The starting design is a 92-residue helical minibinder directed at a HigA-family addiction module antidote protein from an unclassified Hyphomicrobium.

Target sequence: MAMYKSLDGSDAAPLHPGEILRVDILPNLAMTPAELASHLGVPRAALDGLLSERSGITPNLAQRLGLVLGHGAHHWLALQMHYDLWKATEIQPDDIRPISWSRRSRTAHTGHTSAPAQ

Starting design: PTVAEVFRELLERFGEDRRELRRDGQELVAAGEFTEEYIEYIERRAASSLAAVRARAEASGNLVEAQAEAEVILLEFDMRIDIGRNKLEKLQ

The two are predicted to dock like this:
């Protein structure tokens, strides 16, 4: 039985962290969702929200996940951040422009500003 | 740093992780804990995602964002390797 998304050339989209927990981690932990919720110290309903992708990882939940499952709180939160940023691109207006103010930048900010990308 | 320099290091890390996955994966498949399809899926997903991020970085010049995206891709891959390793340790 295939539990995974089909691969294609567009599979760059970030996974919701709940999918990783539901598909990859939980089936391999030899414990139930209720037992995992107990280890995390959260209500079963809170874990269910994450597993169903109805809710995301908060900083507090990221700390609990890092303590219980490893990989550190900031990495768990980074998974959520990348998913959220990807989702947000659907509504980003085209006409938002940087302002000029006194800051140094060593990165690709220049790629967005000097000429219209038409 | 250039896109090529950043991605050289990232791809070396990915290669090390793939070799580890392949070693553990042979035992895990033989034990019935993973399938060959699952191992191929997680390898292809990571490789395809890194290639897409690299292509966007080459087009945009946004190296900071590309490196951050690539680190998340490798983190996701490493978590799956850790799952396999933990299962293998319990079989021993």
């Amino acid at each position: 039985m295939a539990m995974y998304k089909s691969l294609d050339g567009s599979d760059a989209a970030p996974l919701h962290p709940g999918e990783i927990l539901r598909v990859d981690i939980l089936p391999n932990l030899a414990m139930t969702p209720a037992e995992l919720a107990s280890h995390l110290g959260v209500p079963r309903a809170a874990l269910d929200g994450l597993l169903s992708e109805r809710s995301g990882i908060t900083p507090n939940l990221a700390q609990r996940l890092g303590l219980v499952l490893g990989h550190g709180a900031h990495h768990w939160l980074a998974l959520q951040m990348h998913y959220d940023l990807w989702k947000a691109t659907e509504i980003q207006p085209d006409d938002i422009r940087p302002i000029s103010w006194s800051r140094r930048s060593r990165t690709a900010h220049t790629g967005h500003t000097s000429a219209p990308a038409q | 740093p250039t896109v090529a320099e950043v991605f050289r290091e990232l791809l070396e890390r990915f290669g090390e992780d793939r070799r580890e996955l392949r070693r553990d994966g042979q035992e895990l498949v033989a034990a019935g804990e993973f399938t060959e399809e699952y191992i191929e899926y997680i390898e292809r997903r990571a490789a395809s995602s890194l290639a897409a991020v690299r292509a966007r970085a080459e087009a945009s010049g946004n190296l900071v964002e590309a490196q951050a995206e690539a680190e998340v891709i490798l983190l996701e891959f490493d978590m799956r390797i850790d799952i396999g390793r933990n299962k293998l340790e319990k079989l021993q």

Binder helix 3 lies against a helical target surface that includes Ile20, Asp24, His71 and Leu79, while helix 2 meets the target's N-terminal loop. All structures and binding effects described here are computational predictions, not experimental observations. Each design is compared with the parent sequence, meaning the best one up to that point, and all substitutions are in the binder.

## Design 1: M79F

Met79, on helix 3, rests against target His71, Trp76 and Leu79. With phenylalanine in its place, the modelled interaction gets weaker. No reliable bound structure emerges, but a rigid ring may fit this site less well than flexible methionine.

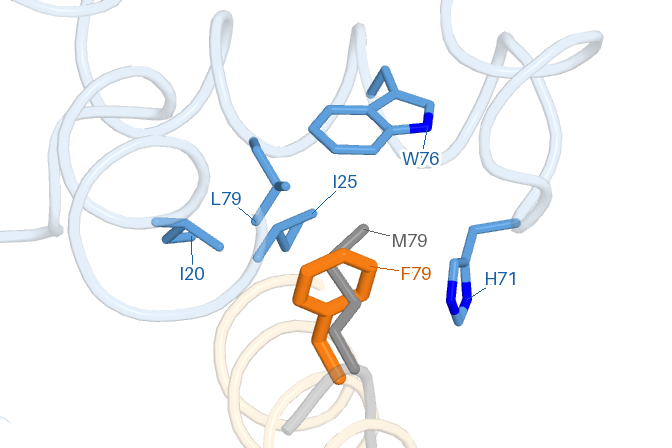
M79F near target His71, Trp76 and Leu79, with the old side chain gray, the new one orange and target residues blue. These views use one predicted model apiece and draw its polar contacts as dashes; only those that persist from model to model count as bonds in the text.

## Design 2: F34R, R45Q, E69K, R80T

Arg45 hydrogen-bonds to the target's Ala13 backbone and contacts its Leu15, and Arg80 forms a salt bridge with target Asp24. Phe34 and Glu69 graze target Asn28 and His82, respectively. The design ranks far worse and cannot be placed with confidence. Loss of the arginine contacts is a plausible cause, although no substitution is isolated.

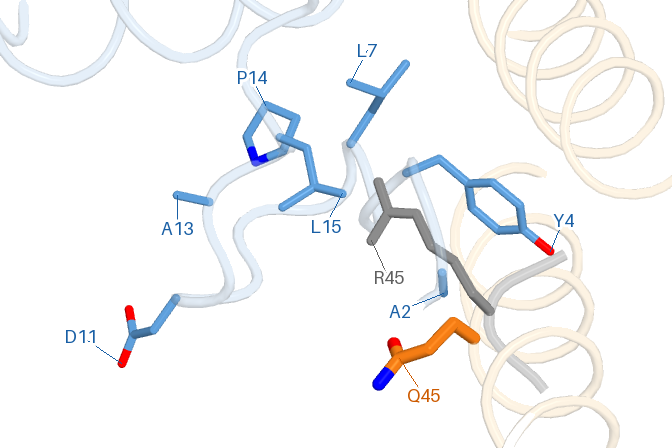
R45Q beside target Ala13, Pro14 and Leu15.

## Design 3: V72F

Val72, on helix 3, sits against target Ala78, Leu79 and His82. The phenylalanine variant is expected to be a much weaker binder. Its contacts are uncertain, but the space against this target helix is probably too tight for an aromatic ring.

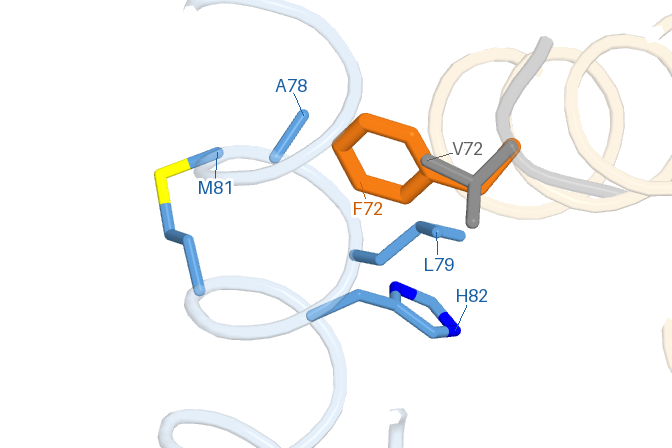
V72F facing target Ala78, Leu79 and His82.

## Design 4: Y41F, S60L, N62S

Tyr41, on helix 2, contacts target Tyr4 and Leu7, whereas Ser60 and Asn62 make no consistent contact. The combination ranks worse and yields no dependable pose. The parent's contacts do not explain this, since phenylalanine retains the ring.

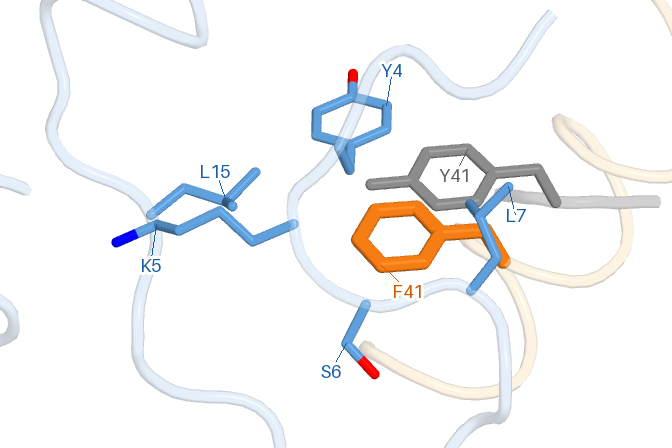
Y41F near target Tyr4, Lys5, Ser6 and Leu7.

## Design 5: Y38K, S48A, S49A, L75R

On helix 2, Tyr38 contacts target Tyr4 and hydrogen-bonds to target Asp24, Ser48 has no stable partner, and Ser49 brushes target Asp11 and Ala12. Leu75, on helix 3, lies against target His71, His75 and Leu79. The modelled interaction gets stronger, and this design becomes the parent sequence.

Ala48 now nestles against target Asp11 and Ala12, and Arg75 against target His75, while Lys38 and Ala49 make only glancing contact. Binder Arg44 gains a salt bridge to target Asp11. The small, helix-favoring alanines may seat helix 2 closer to the loop, though the four effects cannot be separated.

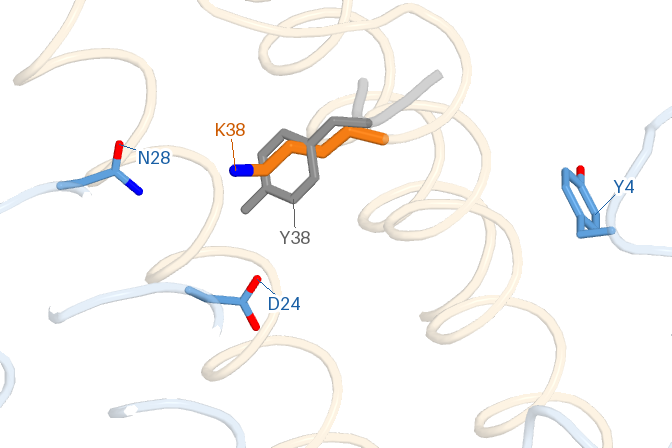
Y38K with target Tyr4, Asp24 and Asn28.

## Design 6: F14W, V72F, K87R

Phe14, on helix 1, has no regular target contact, Val72 meets target Ala78 and His82, and Lys87 hydrogen-bonds to target Asn28. The set is predicted to be very harmful, leaving the binding mode undefined. V72F could suffice to explain this, given its effect alone in design 3.

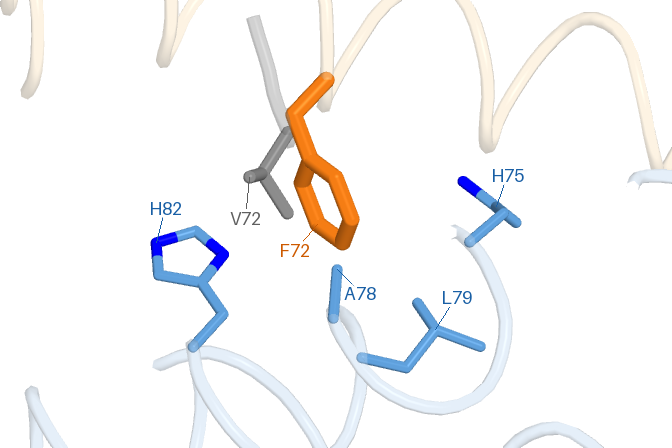
V72F among target His75, Ala78, Leu79 and His82.

## Design 7: R13Q, R45K, E76S, R80F

Arg45 contacts target Asp11 and Leu15 and bonds to the target's Ala13 backbone. Glu76 lies against target Ile20 and Leu79, Arg80 pairs with target Asp24, and Arg13 has no lasting contact. This design ranks far worse.

The binder shifts, with Lys45 now pairing with target Asp24 and Ser76 and Phe80 only skimming the surface. Binder Arg44 and Ala48 both lose target Asp11, so a loosened hold on the loop may contribute.

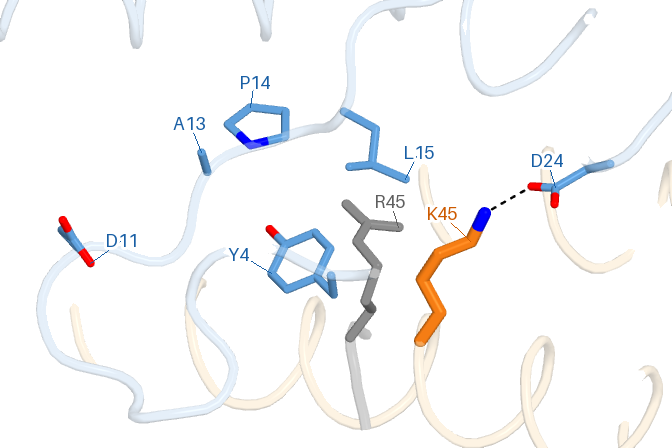
R45K with target Asp11, Ala13, Leu15 and Asp24.

## Design 8: R80W

Arg80, on helix 3, forms a salt bridge with target Asp24. Tryptophan here is predicted to be helpful, and R80W enters the parent sequence.

In a shifted pose, the indole covers target Leu15, Ile20 and Asp24. Binder Lys38 takes over the salt bridge, and Tyr41 replaces Arg45 in bonding to the target's Ala13 backbone. Added nonpolar burial probably outweighs the losses, which include the link from Arg44 to target Asp11.

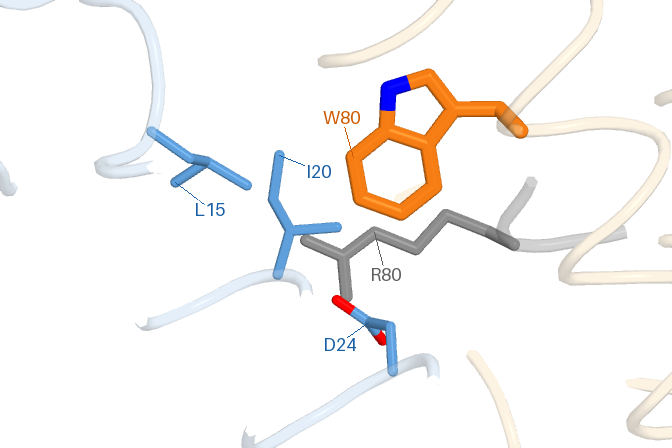
R80W beside target Leu15, Ile20 and Asp24.

## Design 9: V72F, M79F, W80R

In the parent sequence, Val72 lightly contacts target His74, Ala78 and His82, and Met79 sits among target Ile20, His71, His75 and Leu79. Trp80 covers target Leu15, Ile20 and Asp24. The modelled interaction gets much weaker, with no trustworthy pose. Each substitution goes against an earlier single-site comparison, and the phenylalanines likely crowd helix 3 away from the target.

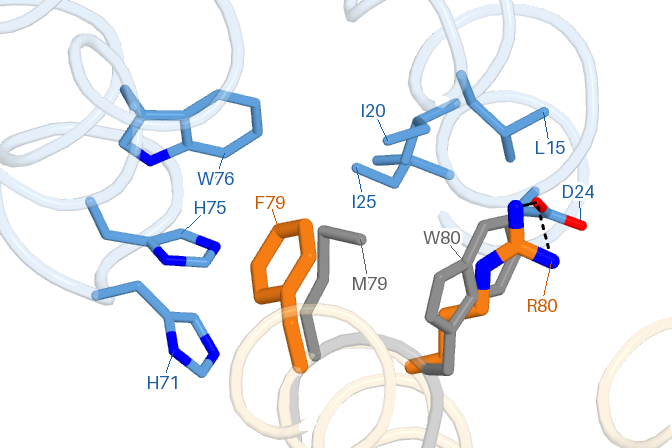
M79F and W80R near target Leu15, Ile20, Asp24 and His71.

## Design 10: V72F, E76G, M79F

Glu76 touches target Leu79 and lies between Val72 and Met79, whose contacts are as just described. A much weaker binder is expected, and its placement is unresolved. Both phenylalanines are unfavorable individually, so the result says little about glycine.

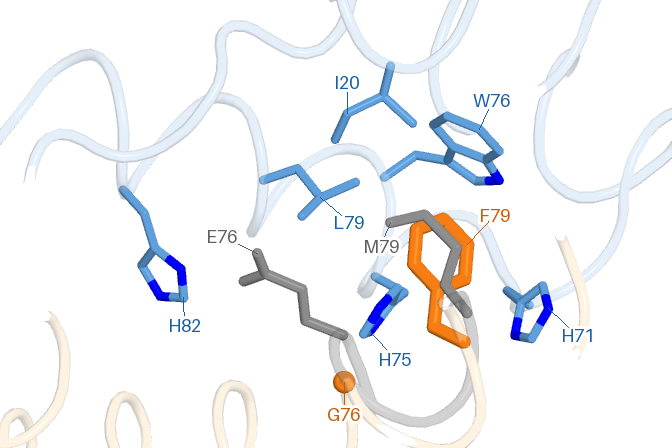
M79F and E76G near target Ile20, His71 and Leu79.

## Design 11: Y41H, E58L, R75E

Tyr41 lies along target Ala12, Ala13 and Leu15, hydrogen-bonding to the backbone of the latter two. Arg75 contacts target His75, and Glu58 has no persistent partner. Together the substitutions are predicted to be harmless, ranking about level with the parent sequence, and are not carried forward.

His41 keeps the bond to target Ala13, while Glu75 contacts target His75 and hydrogen-bonds to target His71. Both positions seem to accept other polar side chains that preserve similar contacts.

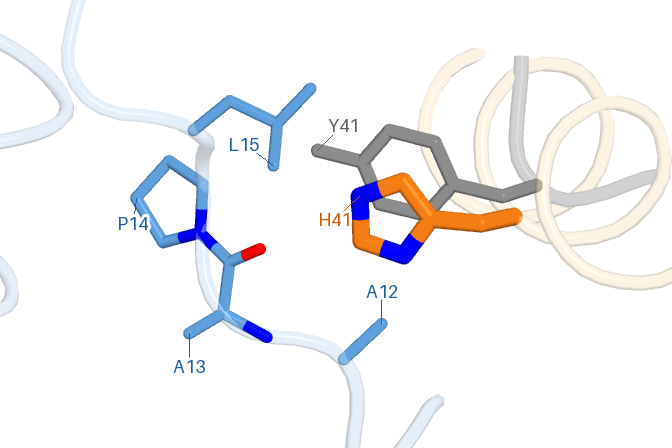
Y41H along target Ala12, Ala13, Pro14 and Leu15.

## Design 12: F34P, Y41F, D82N, I83Y

Phe34 grazes target Asp24, Tyr41 bonds to the target loop's backbone, Asp82 hydrogen-bonds to target His71, and Ile83 rests on target Asp24 and Ile25. The variant ranks far worse and has no convincing bound arrangement. Possible causes include removal of the Tyr41 hydroxyl, loss of charge at 82 and extra bulk at 83.

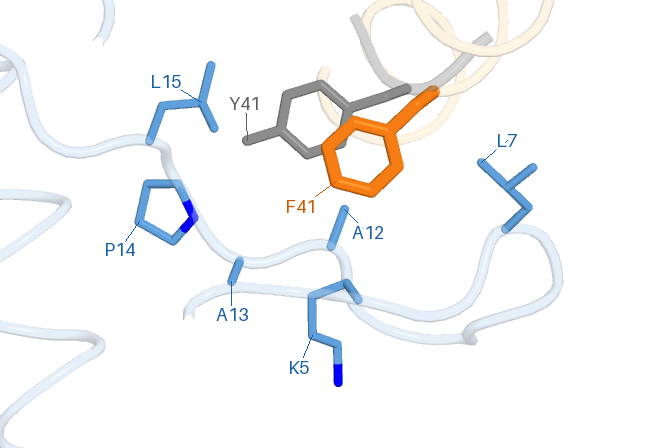
Y41F, with the variant laid onto the earlier design's pose, near target Ala12, Ala13 and Leu15.

## Design 13: I73V, E76G, W80R

Ile73 makes no consistent contact, Glu76 touches target Leu79, and Trp80 covers target Leu15, Ile20 and Asp24. This design is expected to be a much stronger binder and becomes the parent sequence.

The pose shifts, and Arg80 retains the tryptophan's partners while forming salt bridges with target Glu19 and Asp24. Val73 and Gly76 make only faint contact. Binder Phe34 gains target Asn28, Glu37 gains target Tyr4, and Lys38 trades its salt bridge for a bond to the target's Val23 backbone. Because design 5 already has Arg80, the advance over it lies with I73V, E76G or both. Removing glutamate may give arginine room and ease repulsion near the acidic target patch.

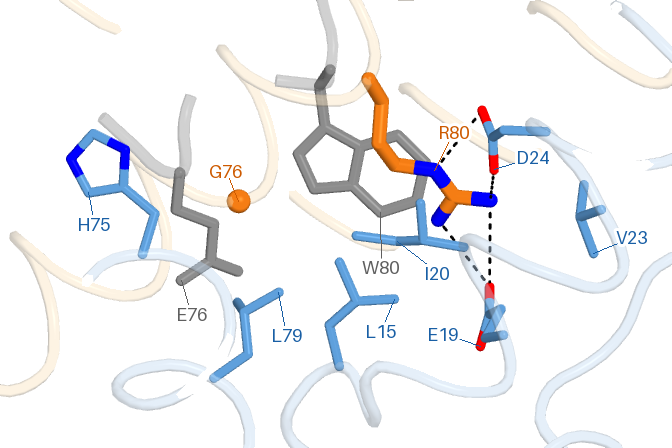
W80R and E76G with target Leu15, Glu19, Ile20, Asp24 and Leu79.

## Design 14: E37K, A49S, G76P

Glu37 lies against target Tyr4, Ala49 brushes target Asp11, Ala12 and Ala13, and Gly76 just reaches target Leu15 and Leu79. The modelled interaction gets far weaker, and no clear pose is found. Proline may distort helix 3, although the other substitutions could contribute.

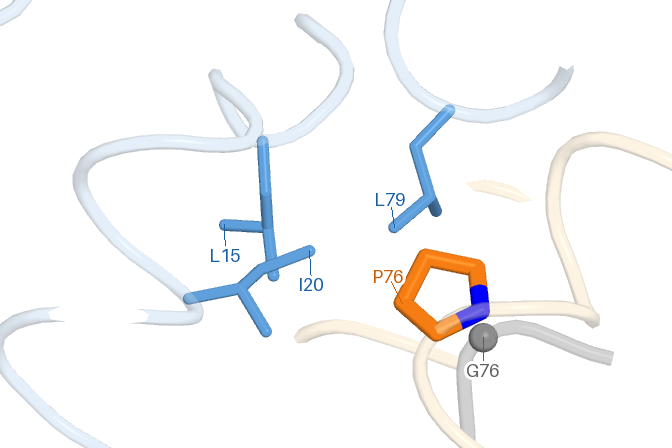
G76P facing target Leu15, Ile20 and Leu79.

## Design 15: R45Y

Arg45 contacts target Ser6, hydrogen-bonds to the backbone of target Asp11 and Ala13, and pairs with target Glu19. Tyrosine is predicted to be very harmful.

Tyr45 still engages the loop, through target Leu7, Ala13, Pro14 and Leu15, but the binder moves, and its Phe34 and Lys38 lose interactions with target Asn28. A neutral ring apparently cannot replace arginine's combination of charge and hydrogen-bond donors.

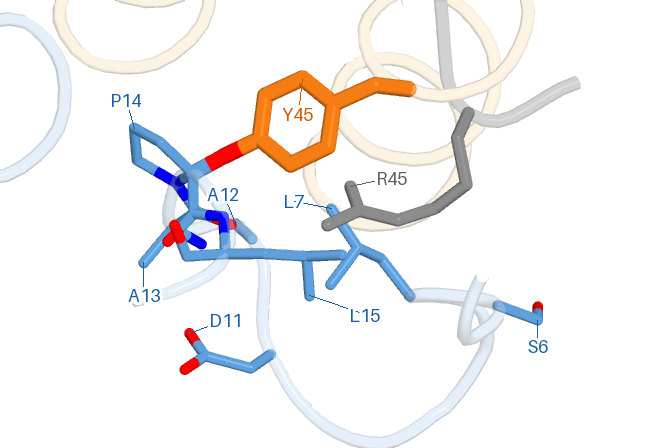
R45Y along target Leu7, Asp11, Ala13, Pro14 and Leu15.

## Design 16: R75P

Arg75, within helix 3, leans on target His75. With proline there, the design ranks far worse. In the altered pose, Pro75 meets target Asn28 instead, and binder Phe34, Glu37 and Lys38 lose contacts. Since leucine, arginine and glutamate are all accommodated here, the likely cause is proline's disruption of the helical backbone.

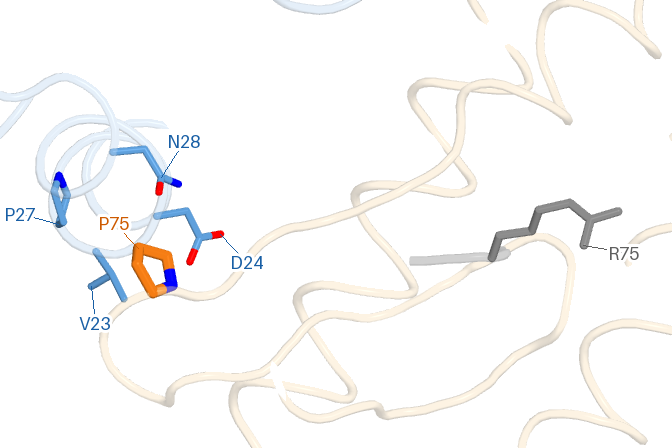
R75P, with the old binder laid onto the new pose, near target Val23, Asp24, Pro27 and Asn28.

## Final design and target preferences

Design 13 is the best overall, ranking far better than the start, with a confidently predicted interface. It carries Y38K, S48A, S49A, I73V, L75R and E76G.

Final sequence: PTVAEVFRELLERFGEDRRELRRDGQELVAAGEFTEEKIEYIERRAAAALAAVRARAEASGNLVEAQAEAEVVLRGFDMRIDIGRNKLEKLQ

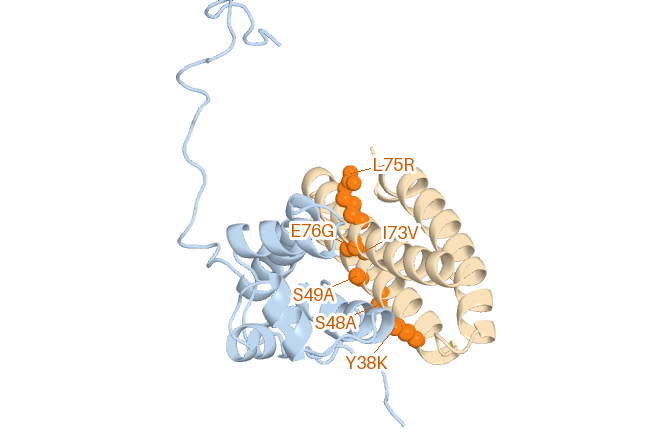
The final complex, with the target pale blue, the binder pale orange and side chains that differ from the start as orange spheres.

The predictions favor a helix that presents aliphatic side chains, here Val72, Met79 and Ile83, to the target surface around Ile20, Ile25 and Leu79. Arginine at binder position 80 reaches the target's acidic Glu19 and Asp24, and does best alongside Gly76 and Val73. Against the target loop, the favored binder residues are Arg44 and Arg45 for salt bridges, a hydrogen-bonding ring at 41 and a small side chain at 48. Binder Lys38 and Lys87 add hydrogen bonds around target Asn28.

The predictions disfavor phenylalanine at 72 or 79, proline within helix 3, and replacement of Arg45, although only tyrosine is tested alone at that position.